# Nanobody substitutions against an ApaG domain protein

The target, an ApaG domain protein from Conexibacter: MEADLLLCDHAEAINGKLYIMGAAWNLLQAPEQAITIALAIVVKVAWDEADTSHELIAELLDADGERIVMNGEPVAPSGRFELGRPTGVKPGSTLNMPLAFNLSGLVLGVGQYEWRLTIDGDPVARAPFAVVDPVAAV

The starting nanobody (both chains are numbered sequentially, not by an antibody scheme): QVQLVEYGGGSVQAGGYLRLSCVASGSLFGVIEYGWYRQAPGKERELVASIKNDGSTKYADSVKGRFTISRDNAKNTVYLQMNSLKPEDTAVYYCAALKDDPYGTRYWGQGTQVTVSS

Backbone model:
Amino acid sequence: MEADLLLCDHAEAINGKLYIMGAAWNLLQAPEQAITIALAIVVKVAWDEADTSHELIAELLDADGERIVMNGEPVAPSGRFELGRPTGVKPGSTLNMPLAFNLSGLVLGVGQYEWRLTIDGDPVARAPFAVVDPVAAV
Amino acid sequence: QVQLVEYGGGSVQAGGYLRLSCVASGSLFGVIEYGWYRQAPGKERELVASIKNDGSTKYADSVKGRFTISRDNAKNTVYLQMNSLKPEDTAVYYCAALKDDPYGTRYWGQGTQVTVSS
């Protein structure tokens, strides 16, 4: 199973479509307060993977590959999903399933980070990014 | 993404009762139906009860008159009241949410174990 992952400011999956605001960044200025990061995801579901439940996990990792922990819990949103096989679609078709996470209350210092996406235990996508200090060299 | 968390599972004697809760969170826009499913060891997952946005319900024949599905919209919570429990009701119970989309996408919880002793 394959997936695309895009960092954005906000995303929603509505009626089989992704609606994405503020996408395609991989650099953040160090924020004054907690922020939201959104994950816009398209899972490419093979025909024989439809009508079966799958587990998706997105992990936020630091530069050393360690999971970021907030409030005693890893930042690792997850979900279980199952697509039906729509009538009128040719058997053997790949189905694009949109997903979105909007993760609020993130407190990140200056550093290097990566979102790592796994489906059924297999790595399928990653999105590295950096948080930088707005340099006082004005 | 829809996130579902089940509560209220446990062990009980036959003839007893349990109440399961399913707390829904995340992007709930477009969810049109919630359901409780169960899976016993070596068996297929089966629908137990469902509730639509208009309040209409559906029950498996094996639980009619004993189980009641309900929801609290203010708390985004779906309940399954299970009365007159039988050993045959022993299973992992899963909450599910159905979104109105072209794929008929269903989201699942992690499940909660219900064990009914003779």

All structures and binding effects here are computed, not measured.

## Step 1: G30N and Y107F

In the binder, Gly30 of CDR1 has no consistent contact, while Tyr107 of CDR3 rests against target Phe81. What follows from adding an amide and removing a hydroxyl?

Prediction: Computed binding goes up, and this design becomes the reference, the best so far. Asn30 meets target Ile14, and Phe107 reaches target Leu99 as well as Phe81. The binder's N-terminus shifts to pair with target Ser78, and Ser27 loses its hydrogen bond to target Glu12. Phenylalanine plausibly suits its nonpolar neighbours, but either substitution could be responsible.

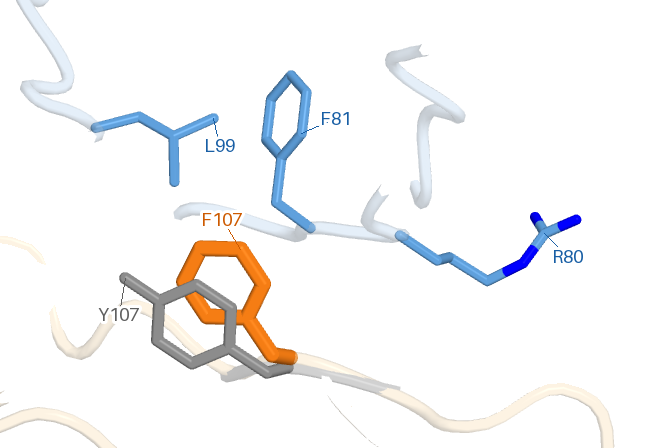
Y107F beside target Arg80, Phe81 and Leu99, with the old side chain gray, the new one orange and target residues blue. Dashes in these pictures mark polar contacts in a single prediction; some don't hold up in repeat predictions, and the text doesn't count them.

## Step 2: F29L and Y103M

Binder Phe29 in CDR1 touches target Glu12. Tyr103 in CDR3 contacts target Leu83, Pro86, Leu95 and Asn96, hydrogen-bonding to the backbones of Gly84 and Asn96. How do nonaromatic replacements fare?

Prediction: The variant is predicted to bind more tightly and becomes the reference. Leu29 touches target Glu12 and Ile14. Met103 keeps only the Leu83 contact and Gly84 bond, and Ser27 loses a hydrogen bond to target Asn102. The contacts alone do not explain the gain.

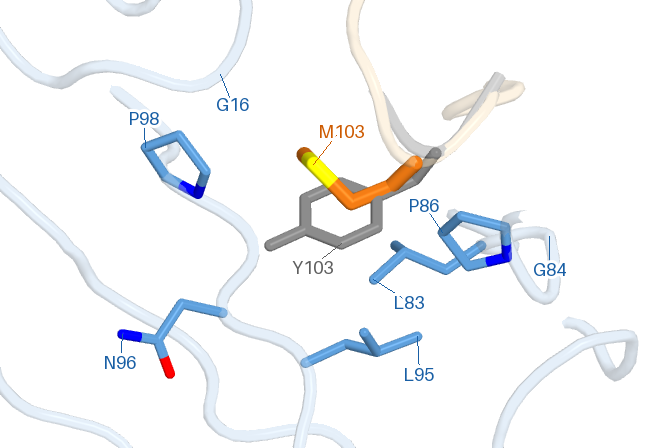
Y103M near target Leu83, Gly84, Pro86, Leu95 and Asn96.

## Step 3: M103Y

Binder Met103 lies against target Leu83 and pairs with Gly84. What happens when tyrosine alone is restored?

Prediction: Predicted binding is weaker, so methionine stays. Tyr103 adds contacts with target Gly16, Leu95 and Asn96, including a hydrogen bond. A flexible chain may fit here more comfortably than a rigid ring, despite touching less.

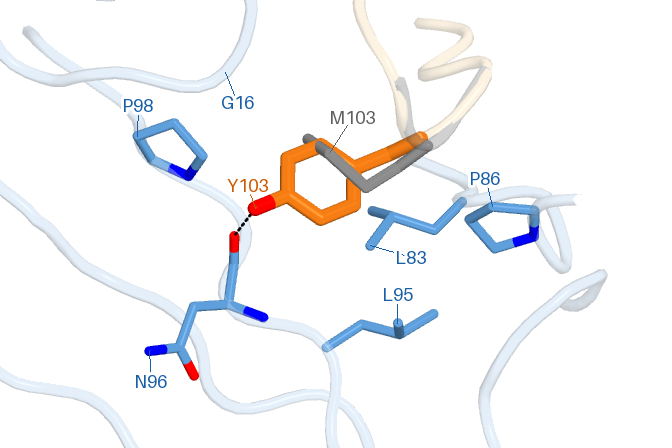
M103Y near target Gly16, Leu83, Leu95 and Asn96.

## Step 4: G104K and R106L

In CDR3, Gly104 grazes target Glu82, Leu83 and Gly84, and Arg106 pairs with Glu82 backbone to backbone. What does moving the positive charge do?

Prediction: Computed binding goes down, and the reference stands. Leu106 keeps the backbone bond, while Lys104 only brushes Glu82. Binder Arg45 gains a salt bridge to Glu82, but Leu29, Lys99 and Asp101 lose their contacts along target residues 12–15. Losing glycine's flexibility may reshape the loop.

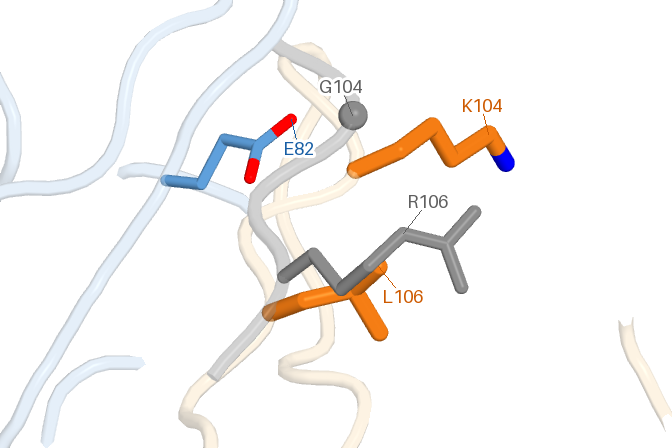
R106L and G104K beside target Glu82.

## Step 5: P102I and F107V

Pro102 in CDR3 skims target Asn15, Gly16 and Pro86, and Phe107 covers target Phe81 and Leu99. How do branched aliphatic residues compare?

Prediction: Predicted binding is far weaker, and neither substitution is kept. No reliable binding arrangement emerges. Valine may be too short to replace the ring, or the loop may need proline's rigidity.

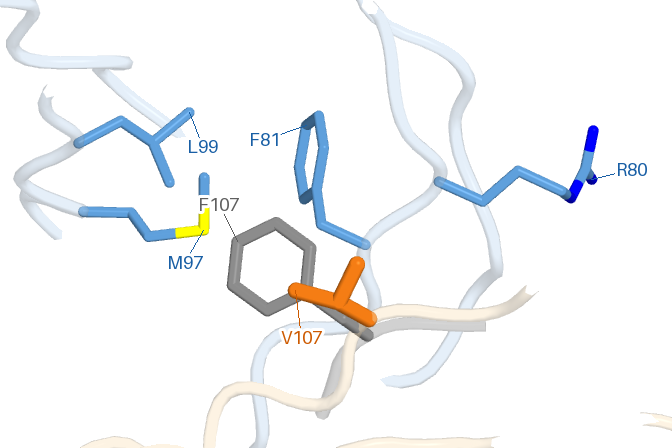
F107V near target Arg80, Phe81, Met97 and Leu99.

## Step 6: K99V and M103W

Lys99 in CDR3 hydrogen-bonds to the backbone of target Ala13, and Met103 touches target Leu83. What comes of shrinking one and enlarging the other?

Prediction: The pair is expected to hurt and is dropped. Val99 makes no lasting contact, while Trp103 adds target Pro86, Leu95 and a hydrogen bond to Asn96. The lost lysine bond may matter, though tryptophan also echoes tyrosine's broader contacts without benefit.

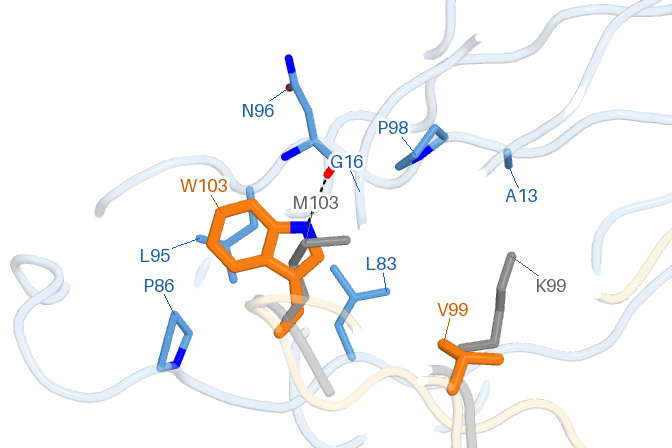
M103W and K99V near target Ala13, Leu83, Pro86, Leu95 and Asn96.

## Step 7: K99R

Binder Lys99 donates its hydrogen bond to target Ala13. Does a different positive side chain matter?

Prediction: Predicted binding is stronger, making this the reference. Arg99 bonds to the backbone of target Pro98 instead, and binder Ser27 regains its bond to target Asn102. Arginine's longer reach and multiple donors probably suit this backbone carbonyl.

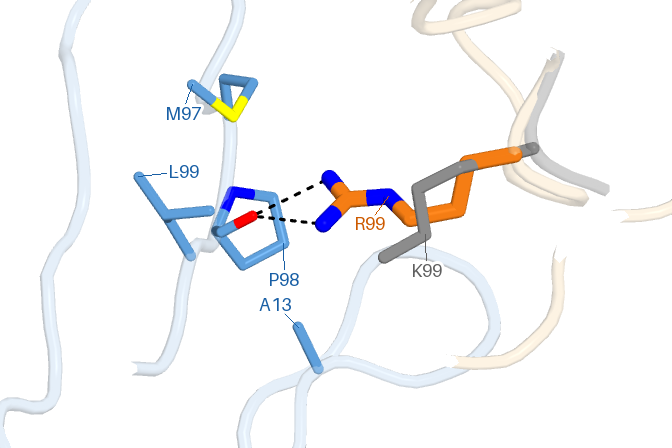
K99R near target Ala13, Met97, Pro98 and Leu99.

## Step 8: S27K

Ser27 in CDR1 hydrogen-bonds to the backbone of target Asn102. What does a long, charged residue do here?

Prediction: The variant is predicted to bind more weakly, so serine remains. Lys27 finds no stable partner, and binder Gln3 loses contact with target Gly79. A short hydroxyl seems better placed for this backbone.

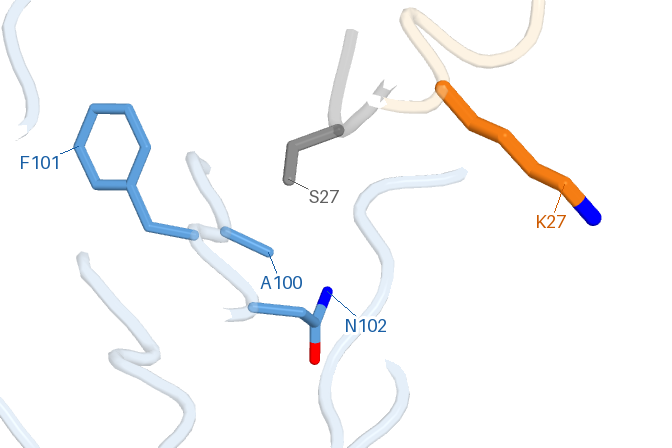
S27K beside target Ala100, Phe101 and Asn102.

## Step 9: P102I and F107L

Binder Pro102 lightly touches target Asn15, Gly16 and Pro86, while Phe107 spans target Phe81 and Leu99. What if isoleucine is paired with leucine?

Prediction: Computed binding goes down sharply, leaving the reference in place. Leu107 retains Phe81 but misses Leu99, and Ile102 only brushes Pro86. Met103 gains target Pro86, but Gln3 and Ser27 lose contacts. The ring may be needed, although P102I accompanies both aliphatic replacements and could explain both losses.

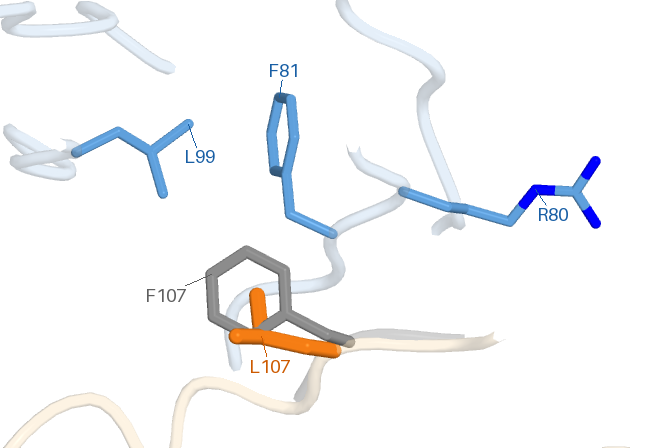
F107L near target Arg80, Phe81 and Leu99.

## Step 10: S27I and D101T

Binder Ser27 bonds to target Asn102, and Asp101 in CDR3 sits against target Asn15. How do two beta-branched residues fare?

Prediction: The pair is expected to hurt badly and is discarded. The binder has no dependable placement. Isoleucine lacks serine's hydroxyl and threonine lacks aspartate's charge, and either loss could matter.

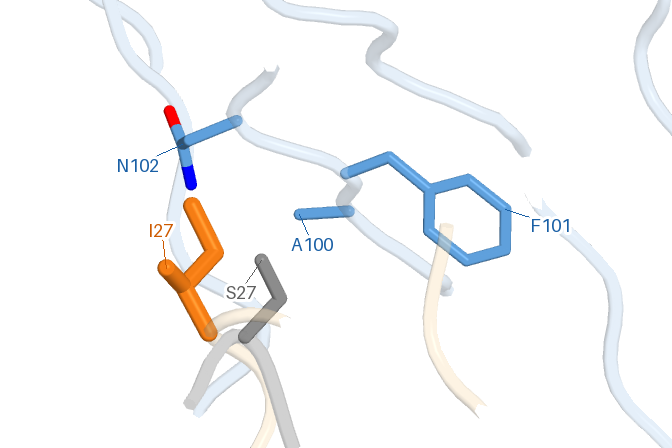
S27I laid onto the earlier design's pose, near target Ala100, Phe101 and Asn102.

## Step 11: D101L

Binder Asp101 touches target Asn15. What does a similarly shaped, nonpolar residue do on its own?

Prediction: Predicted binding is much weaker, with no trustworthy complex, so aspartate stays. Its carboxylate may suit the polar surroundings or stabilize CDR3, though a single contact hardly explains so large an effect.

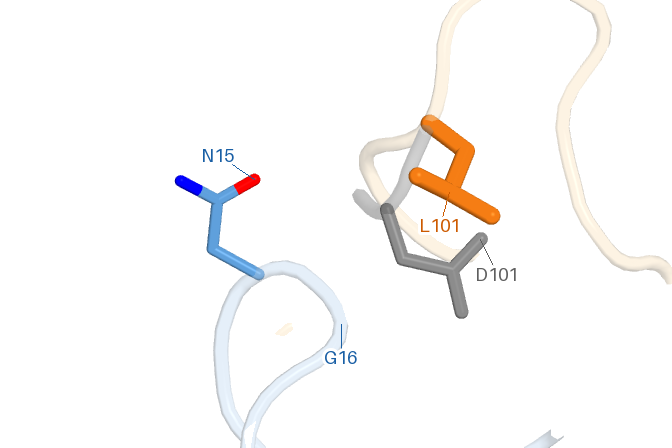
D101L laid onto the earlier design's pose, near target Asn15 and Gly16.

## Step 12: L29F and S56G

Binder Leu29 meets target Glu12, while Ser56 in CDR2 has no regular contact. What follows from restoring the ring and trimming the serine?

Prediction: Computed binding is essentially unchanged, and the reference is retained. Phe29 also meets Glu12, and Gly56 stays out of contact. Position 29 appears to accept either residue, suggesting that methionine drove the gain in step 2.

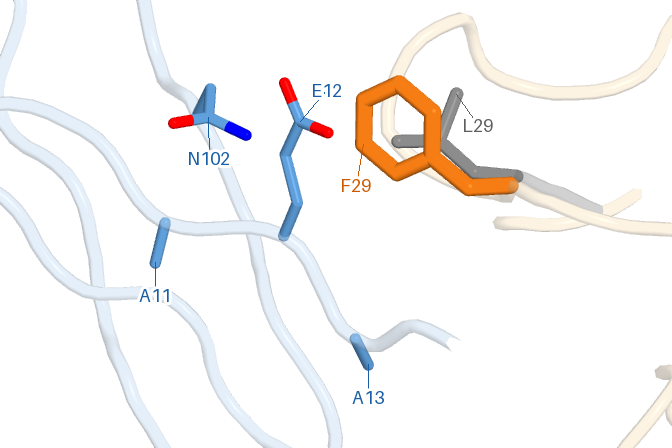
L29F near target Ala11, Glu12, Ala13 and Asn102.

## Step 13: S27D and T105E

Binder Ser27 bonds to target Asn102, and Thr105 in CDR3 lies against target Met97. What do two negative charges do?

Prediction: Computed binding goes down steeply, and both are set aside. The model finds no convincing placement. Glutamate may sit poorly by nonpolar Met97 and acidic Glu82, while charged aspartate cannot donate a hydrogen bond as serine can.

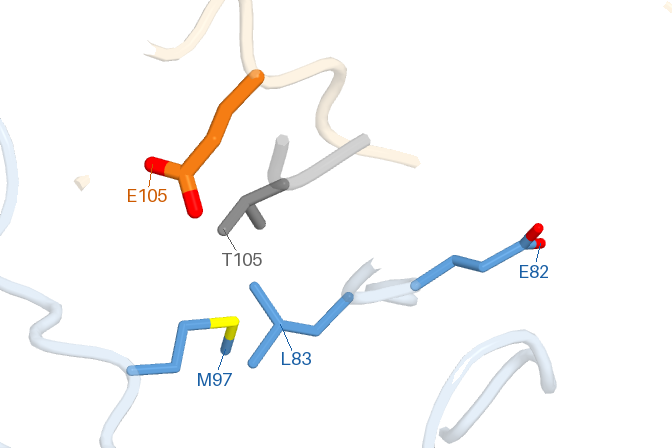
T105E near target Glu82, Leu83 and Met97.

## Step 14: N30T and D101H

Binder Asn30 grazes target Ile14 and Asn15, and Asp101 also touches Asn15. Can other polar residues serve?

Prediction: The variant is predicted to bind far more weakly and is not adopted. Its position on the target is uncertain. Removing aspartate may suffice to explain this, as in step 11, but N30T is untested alone.

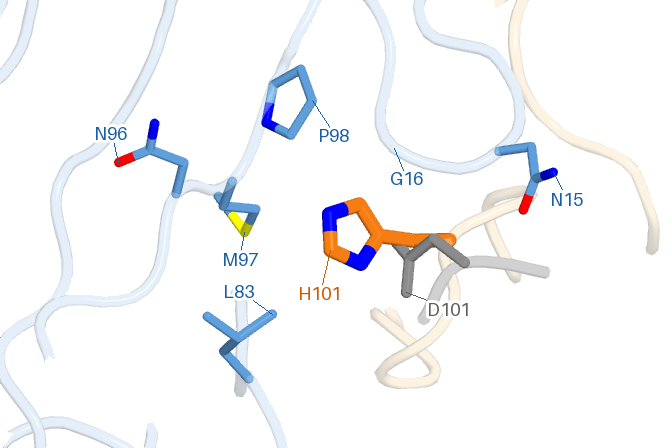
D101H near target Asn15, Gly16, Asn96 and Pro98.

## Step 15: R99Y and T105I

Binder Arg99 bonds to target Pro98, and Thr105 contacts target Met97. What happens when both become more hydrophobic?

Prediction: Predicted binding is much weaker, so the reference holds. No credible complex emerges. Tyrosine may not reproduce arginine's bond, or the loop may need threonine's hydroxyl.

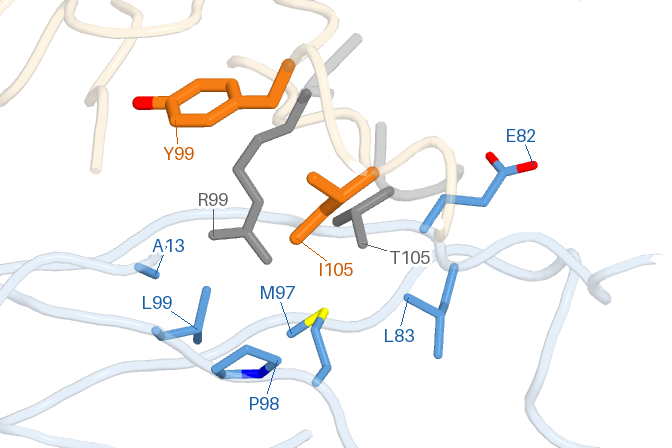
T105I and R99Y near target Leu83, Met97, Pro98 and Leu99.

## Step 16: D101Q and M103Y

Binder Asp101 touches target Asn15, and Met103 meets target Leu83 and Gly84. How do an amide and a phenol fare together?

Prediction: The pair is expected to hurt severely, yields no reliable arrangement, and is dropped. Tyrosine alone costs less in step 3, so losing aspartate probably contributes.

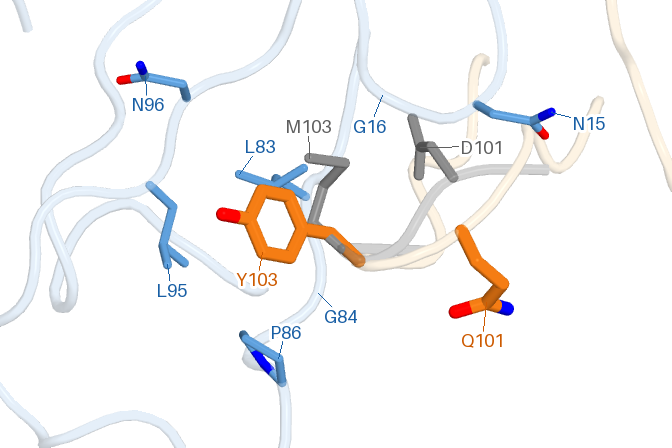
M103Y and D101Q near target Asn15, Gly16, Leu83 and Asn96.

## The resulting design

The best design comes from step 7 and carries F29L, G30N, K99R, Y103M and Y107F. Its predicted binding is far stronger than the starting nanobody's, with moderate confidence in the interface.

Its sequence: QVQLVEYGGGSVQAGGYLRLSCVASGSLLNVIEYGWYRQAPGKERELVASIKNDGSTKYADSVKGRFTISRDNAKNTVYLQMNSLKPEDTAVYYCAALRDDPMGTRFWGQGTQVTVSS

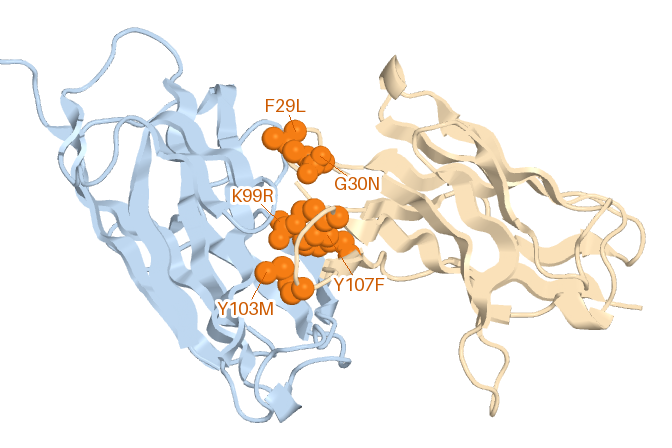
The whole final complex, target pale blue and binder pale orange, with side chains that differ from the start as orange spheres.

## What this target wants

The predictions favor backbone pairing along target residues 78–84: binder Gln1 and Gln3 with Ser78, Trp108 with Arg80, Arg106 with Glu82, and Met103 with Gly84.

Among binder side chains, they favor arginine at 99 to reach target Pro98, flexible methionine at 103 against Leu83, aspartate at 101 beside Asn15, and small, polar serine at 27 by Asn102. Position 29 appears to take leucine or phenylalanine. Phe107 over target Phe81 and Leu99, Thr105 against Met97, and Pro102 and Gly104 in the loop seem worth keeping, although none is tested alone.

Above all, the predictions argue against replacing Asp101, since every variant that does so fares far worse. They also disfavor lysine at 27 and tyrosine at 103, where extra contacts come with weaker computed binding.